The target is a response regulator receiver domain-containing protein from Aureimonas.

Target sequence: MIESPHLSGLAVLLVEDDPLIAGDTLEALEERGIAVTLARTFEEGRQAVERQRFQAAVIDIGLDEDRDALPLADTLQAAGVPFLFHTGLGERSALRSRFPRAPVCRKPCRPFHVVEGLRTVLAAAGRRSLAA

Starting antibody Fv, numbered sequentially along each chain: VH: EVQLVESGAEVKKPGSSVKVSCMASGGILDSVAFSWVRQAPGQGLEWMGGIIPFLEYANYAQKFQGRVTITADASTSTVYMELSSLRSEDTAVYYCARSRFVERGGRYTNELDVWGQGTTVTVSS VL: QSALTQPASLSGSPGQSITISCSGSSSDFGAYNSVSWYQQHPGKAPKLIIYDFTKRPSGVSDRLSGSKSGTTASLTISGLQAEDEADYYCSSTDPNYVYVFGGGTKLTVL

The two are predicted to dock like this:
């Protein structure tokens, strides 16, 4: 168990359909005390957001899944849930244009980089809350 | 040992733009982030913004929002800062600086541990 | 624009100890913020001397120490030497990589 006081106890949504990547990412997040809900499809992810509150999300998108990712990302943004994309090497300019402040961890990236992306979006959300 | 090497001094006219480069010998795709910090003559250090290249994420000080753009090019291990609509008060030394993502007892401290030599930008007619 | 307050100048004699204060808001000293100190000699780039309030990077003299109390961080230089004559800056940062610098302190060794 890696001690991460600013991450421990948080609820995070992970949308990832590749079982090896999901396993590695899940392990890295859980080692830091994060309660992870894994969704293997964007529809499962949307349903998860309807059932519980998350502090952040990590959304995998494939090269051909931009349309399916937009409804989930729009829902998260409307709910004030910060998120990052964990996506393949291809440029996804439509998502970048629509969500310019969301970090992008491009595969292959180490699970630690996903943790750092998560820390970054959570810090940005917390800073805005404190400033208000 | 990581070194940050900045581009050479520039003389610019008011209203123009400047783009300063910062080449990192340790690369930019490892767990690192970069900041741009400027220092006007006789003045203190002023953070302008930064970039986390492996997250494709940049953040800017409010004062510079809209005038500064920070980018990275992994193929050349180089970070860039572009400042537009230059005025005389933009005359300064521009430093790039690096921080690392190292977990120490569950904390990330983000200290700027390596600095470039500085790039003097002079804005005059 | 600095949100952290430092004295503009301080002076001391060789062998003395001197303390430079760095005061900020509660948000500058939040639970996940970290304060670092930088030393800058004339014409040179800043150099990291203290991080996370109290820690010294490898190669930095143990005459330099940092501390924190409430929303104030302090840098103490013991056994003052001529080479300590420089400008000193504190900086606060958070995990979102937003940095705030103090206005700087010019230290003169007489």
């Amino acid at each position: 168990m890696i001690e991460s006081p600013h991450l421990s106890g948080l609820a995070v949504l992970l949308v990832e359909d590749d079982p090896l990547i999901a396993g590695d990412t899940l392990e890295a997040l859980e080692e830091r005390g994060i309660a992870v809900t894994l969704a293997r499809t964007f529809e499962e992810g949307r349903q998860a957001v309807e059932r519980q509150r998350f502090q952040a999300a990590v959304i995998d998108i494939g090269l051909d899944e931009d349309r399916d990712a937009l409804p989930l990302a729009d829902t998260l943004q409307a709910a004030g849930v910060p998120f990052l994309f964990h996506t393949g090497l291809g440029e996804r300019s439509a998502l970048r244009s629509r969500f310019p402040r969301a970090p992008v961890c491009r595969k292959p990236c180490r699970p630690f980089h996903v943790v750092e992306g998560l820390r970054t979006v959570l810090a940005a959300a917390g800073r805005r809350s404190l400033a208000a | 040992e990581v070194q940050l090497v900045e581009s050479g001094a520039e003389v610019k006219k008011p209203g123009s733009s400047v783009k300063v480069s910062c080449m990192a010998s340790g690369g930019i795709l490892d767990s690192v982030a970069f900041s741009w910090v400027r220092q006007a003559p006789g003045q203190g250090l002023e953070w302008m913004g930064g970039i986390i290249p492996f997250l494709e994420y940049a953040n800017y000080a409010q004062k510079f929002q809209g005038r500064v753009t920070i980018t990275a090019d992994a193929s050349t291990s180089t970070v860039y800062m572009e400042l537009s609509s230059l005025r005389s008060e933009d005359t300064a030394v521009y430093y790039c600086a690096r921080s690392r993502f190292v977990e120490r007892g569950g904390r990330y401290t983000n200290e700027l541990d390596v600095w470039g030599q500085g790039t003097t930008v002079t804005v005059s007619s | 624009q600095s949100a952290l307050t430092q004295p503009a100048s301080l002076s001391g004699s060789p062998g003395q100890s001197i303390t430079i204060s760095c005061s900020g808001s509660s948000s500058d000293f939040g639970a996940y913020n970290s304060v670092s100190w930088y030393q800058q000699h004339p014409g040179k780039a800043p150099k990291l001397i203290i991080y996370d309030f109290t820690k010294r990077p490898s190669g930095v003299s143990d005459r330099l120490s940092g501390s924190k109390s409430g929303t104030t961080a302090s840098l103490t230089i013991s056994g003052l030497q001529a080479e300590d004559e420089a400008d000193y800056y504190c900086s606060s940062t958070d995990p979102n990589y937003v940095y705030v610098f103090g206005g700087g302190t010019k230290l003169t060794v007489l």

All structures here are computer models, and every outcome is predicted from them rather than measured.

## Step 1: VH 55

Problem: What does VH Leu55→Phe, in CDR-H2, do?

Solution: Predicted affinity falls sharply. Leucine touches target Gly117 and makes a backbone hydrogen bond to strand residue Val104. Phenylalanine reaches target Pro103, Cys105, His113, Glu116 and Gly117 but loses that bond, suggesting that the ring displaces the loop. Leucine stays.

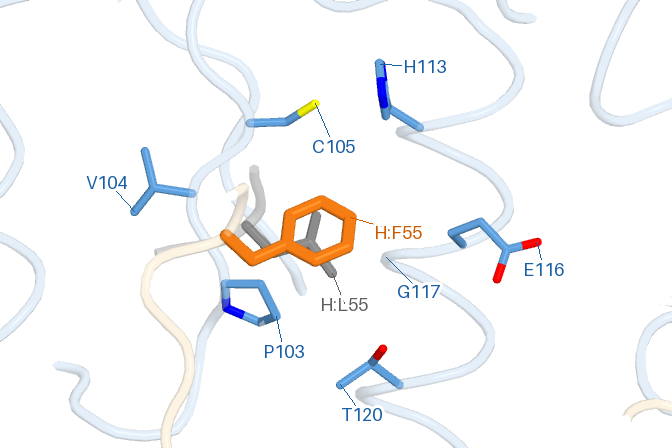
VH Leu55→Phe near target Val104 and Gly117, with the old side chain gray, the new one orange and target residues blue. These views use one predicted model apiece and draw its polar contacts as dashes; only those that persist from model to model count as bonds in the text.

## Step 2: VH 57 and 101

Problem: How does VH Tyr57→Phe + VH Phe101→Ser fare?

Solution: It is a much poorer predicted binder and is dropped. Tyr57 rests against target Pro103 and Thr120, and Phe101 against Phe112 and Glu116. The variant cannot be placed reliably. Losing the hydroxyl, the Phe101 ring or both could be responsible.

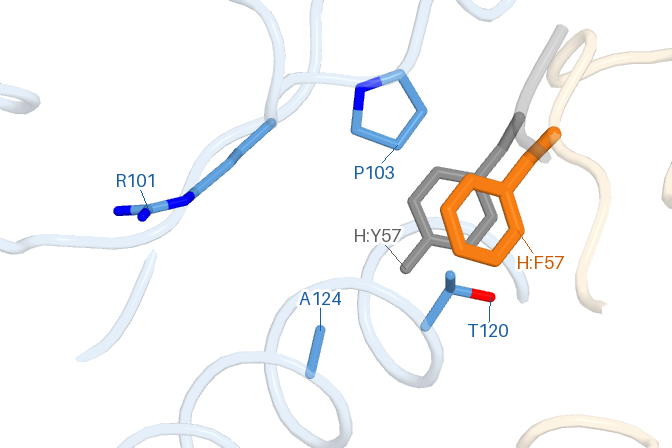
VH Tyr57→Phe near target Pro103 and Thr120.

## Step 3: VH 30 and 55

Problem: What follows from VH Asp30→Trp + VH Leu55→Thr?

Solution: Predicted affinity falls steeply, so neither is kept. Tryptophan cannot reproduce Asp30's salt bridge to target Arg110, and threonine offers less hydrophobic surface beside target Gly117. The binding position is uncertain, and the two effects cannot be separated.

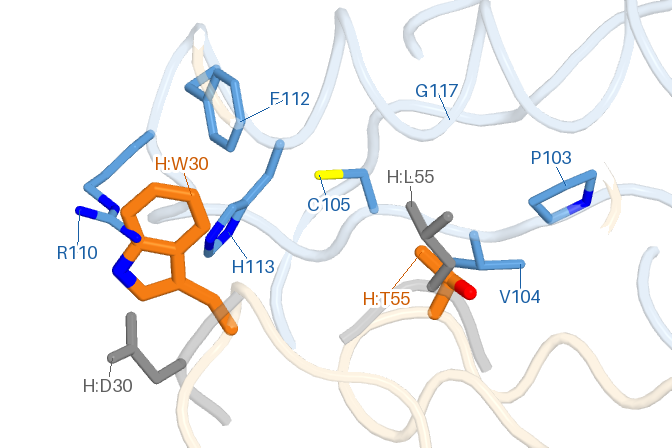
VH Asp30→Trp + VH Leu55→Thr, overlaid on the earlier pose, near target Arg110, Val104 and Gly117.

## Step 4: VH 55

Problem: What about VH Leu55→Lys?

Solution: This is a far poorer predicted binder, with no dependable docking arrangement, and is discarded. The site between target Val104 and Gly117 seems to need leucine's size and nonpolar shape, which phenylalanine, threonine and charged lysine all fail to match.

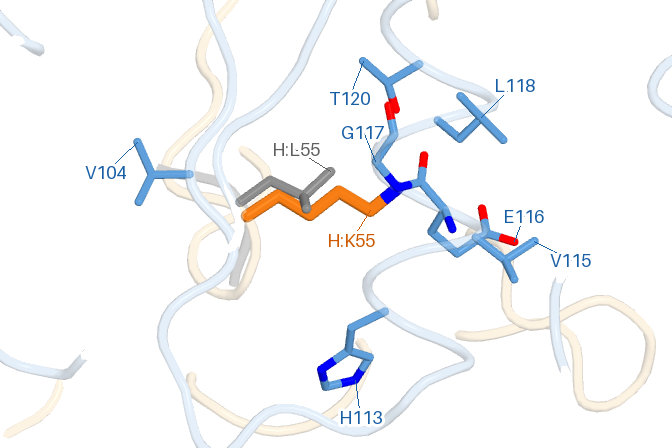
VH Leu55→Lys, overlaid on the earlier pose, near target Val104, Glu116 and Gly117.

## Step 5: VH 101

Problem: What does VH Phe101→Ile, in CDR-H3, do?

Solution: Predicted affinity rises, and this becomes the working design. Isoleucine keeps both helix contacts, target Phe112 and Glu116. VH Leu55 now also touches Glu116, while VL Pro95 leaves target Ala123. A smaller, still hydrophobic side chain may let the loops settle better.

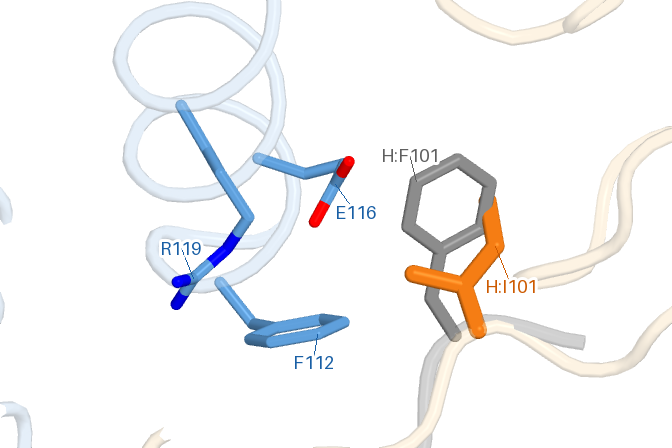
VH Phe101→Ile beside target Phe112, Glu116 and Arg119.

## Step 6: VL 94 and 96

Problem: How does VL Asp94→Leu + VL Asn96→Gly, in CDR-L3, compare?

Solution: It is a better predicted binder, and both mutations join the working design. Asp94's salt bridge to target Arg127 disappears, and leucine finds no lasting partner. Asn96 lay against target Ala123, whereas glycine only grazes Ala123 and Arg127.

However, VL Pro95 gains a backbone hydrogen bond to Arg127 and VL Tyr97 meets target Glu116, while VH Gly106 loses a backbone bond to target Glu3. Loop rearrangement may explain the gain, but neither mutation can be credited alone.

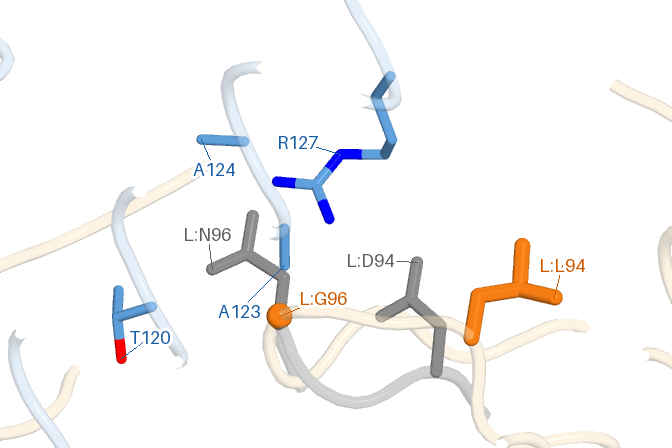
VL Asp94→Leu + VL Asn96→Gly near target Ala123 and Arg127.

## Step 7: VH 108

Problem: What is the effect of VH Tyr108→Ser, in CDR-H3?

Solution: Predicted affinity rises, and serine enters the working design. Tyrosine by now lies against target His6. Serine instead hydrogen-bonds to target Glu116, which VL Tyr97 releases, and the VH Gly106 backbone bonds to target Arg119. A small hydroxyl side chain probably lets the loop approach this charged helix face.

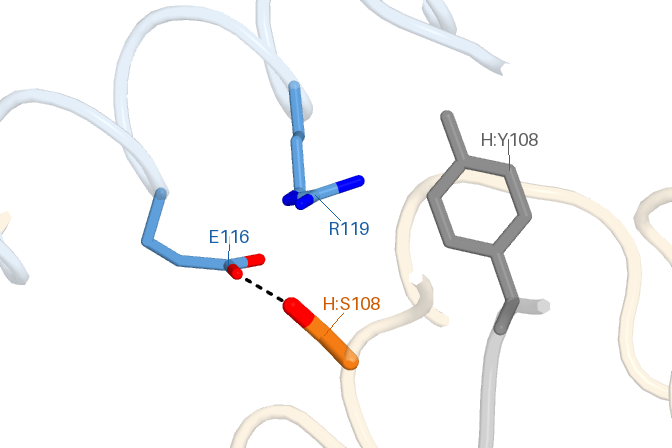
VH Tyr108→Ser near target Glu116 and Arg119, with the old binder overlaid on the new pose.

## Step 8: VH 57

Problem: How does VH Tyr57→Glu, in CDR-H2, fare?

Solution: It is a much poorer predicted binder and is set aside. Glutamate retains target Pro103 but loses Thr120. VH Glu56 trades its salt bridge with target Arg96 for one with Arg92, and VH Leu55 leaves target Glu116. Tyrosine's ring apparently spans a gap that glutamate cannot fill.

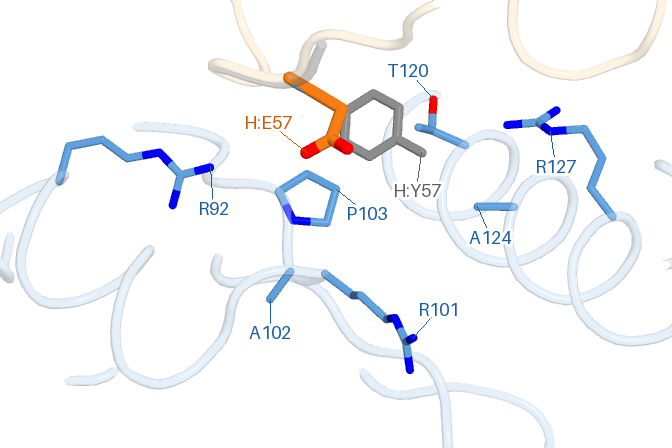
VH Tyr57→Glu near target Arg92, Pro103 and Thr120.

## Step 9: VH 103

Problem: What happens with VH Glu103→Asp, in CDR-H3?

Solution: Predicted affinity falls, so glutamate stays. It forms salt bridges with target Arg32 and Arg119. Aspartate keeps Arg32 and the contact with target Phe112, but seems too short to reach both arginines. VH Leu55 and Ser108 also lose hold of target Glu116.

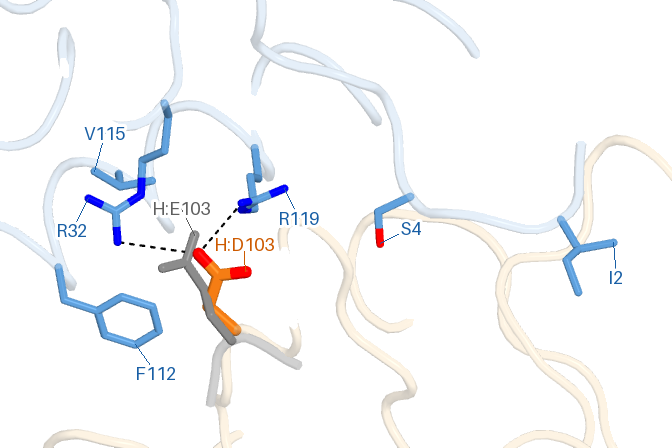
VH Glu103→Asp near target Arg32, Phe112 and Arg119.

## Step 10: VH 31 and 57

Problem: How does VH Ser31→Asn + VH Tyr57→Asn compare?

Solution: The pair gives a far poorer predicted binder and is not kept. Ser31's hydrogen bonds to target Arg110 and His113 vanish, though VH Asp30 picks up His113. Asn57 touches target Pro103 but misses Thr120, echoing step 8. Either mutation could contribute.

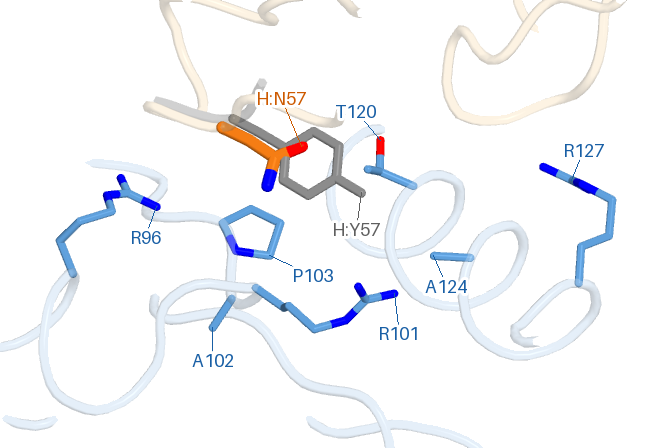
VH Tyr57→Asn near target Pro103 and Thr120.

## Step 11: VL 57

Problem: What does VL Pro57→Ala, in CDR-L2, do?

Solution: Predicted affinity is essentially unchanged. Neither residue makes a persistent contact with the target, which probably explains the indifference. The working design keeps proline.

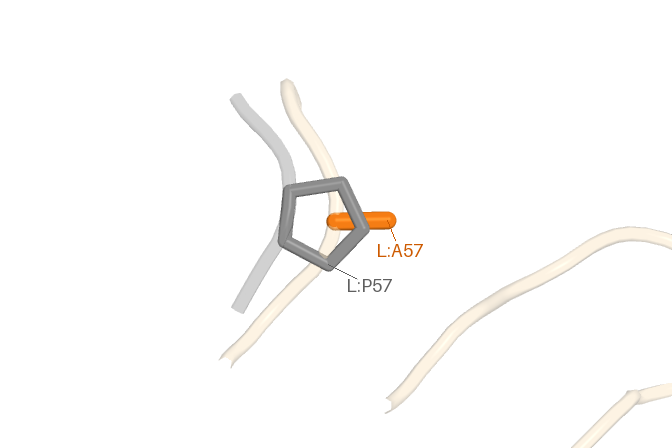
VL Pro57→Ala, with no target residue close enough to draw.

## Step 12: VH 57

Problem: What follows from VH Tyr57→Asp?

Solution: Predicted affinity falls sharply, and tyrosine stays. Like glutamate and asparagine, aspartate keeps target Pro103 and loses Thr120. VL Tyr97 gains a hydrogen bond to target Glu116, but VH Leu55 pulls away from it. The missing ring is again the likely cause.

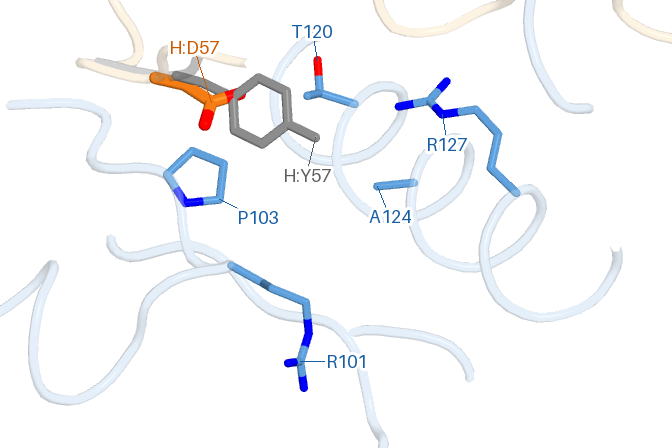
VH Tyr57→Asp near target Pro103 and Thr120.

## Step 13: VH 31

Problem: What about VH Ser31→Asp, in CDR-H1?

Solution: It is a comparable predicted binder, so serine remains. Aspartate preserves the hydrogen bond to target His113 and turns the Arg110 bond into a salt bridge, while VH Leu55 loses target Cys105. Engaging both partners seems to matter more than charge.

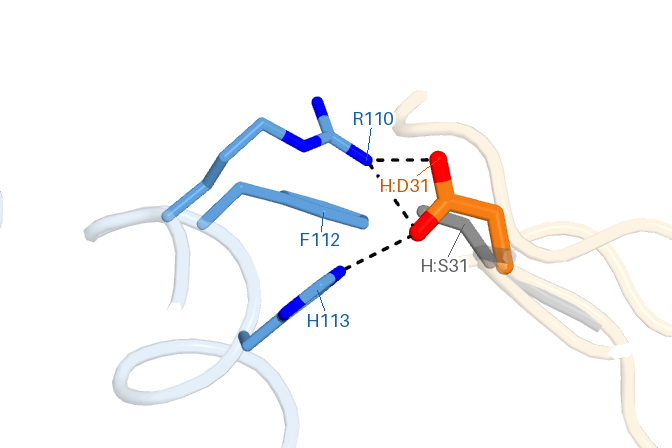
VH Ser31→Asp beside target Arg110 and His113.

## Step 14: VH 54

Problem: How does VH Phe54→Met, in CDR-H2, fare?

Solution: Predicted affinity holds about level, and phenylalanine is retained. Methionine still touches target His113 but gives up Glu116, and VH Leu55 loses target Pro103. Hydrophobic cover for His113 may be enough here.

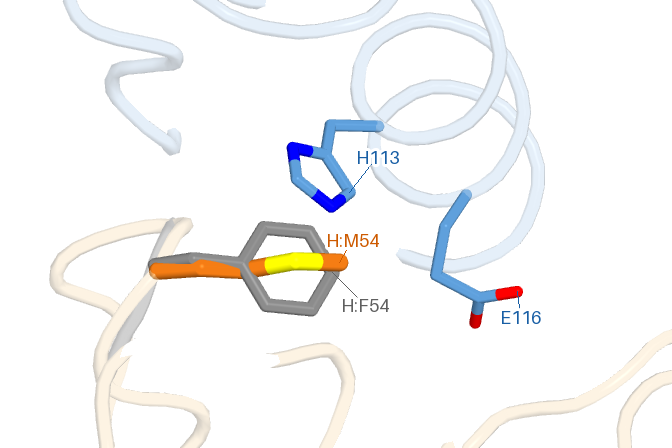
VH Phe54→Met near target His113 and Glu116.

## What the target wants

The best design combines VH Phe101→Ile + VH Tyr108→Ser + VL Asp94→Leu + VL Asn96→Gly. It is a far better predicted binder than the start, with a confidently modelled interface.

Final sequence: VH: EVQLVESGAEVKKPGSSVKVSCMASGGILDSVAFSWVRQAPGQGLEWMGGIIPFLEYANYAQKFQGRVTITADASTSTVYMELSSLRSEDTAVYYCARSRIVERGGRSTNELDVWGQGTTVTVSS VL: QSALTQPASLSGSPGQSITISCSGSSSDFGAYNSVSWYQQHPGKAPKLIIYDFTKRPSGVSDRLSGSKSGTTASLTISGLQAEDEADYYCSSTLPGYVYVFGGGTKLTVL

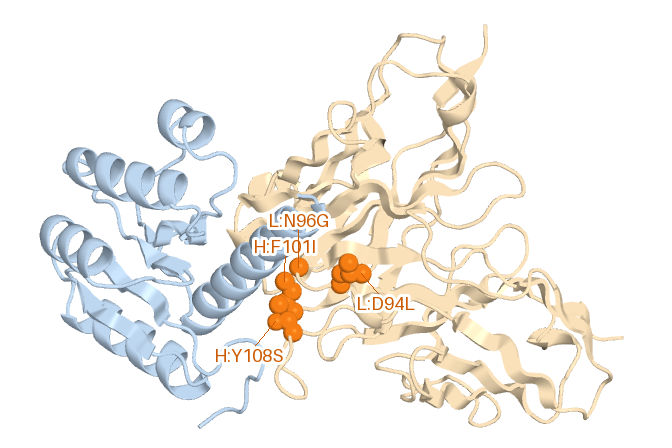
The final complex, with the target pale blue, the binder pale orange and the changed side chains as orange spheres.

The predictions favor hydrophobic side chains of the right size along the target's helix and adjoining strand: leucine at VH 55 beside Val104 and Gly117, tyrosine at VH 57 spanning Pro103 and Thr120, isoleucine at VH 101 against Phe112, and phenylalanine or methionine at VH 54 over His113.

Around these, they favor polar groups with suitable reach: serine or aspartate at VH 31 for target Arg110 and His113, glutamate at VH 103 for Arg32 and Arg119, and serine at VH 108 for Glu116. VH Glu56, never varied, pairs with target Arg96 and Arg106. VL Leu94 and Gly96 are favored together, with the intervening backbone bonding to target Arg127.

The predictions argue against an aromatic ring or lysine at VH 55, smaller polar or acidic residues at VH 57, and a shorter acid at VH 103.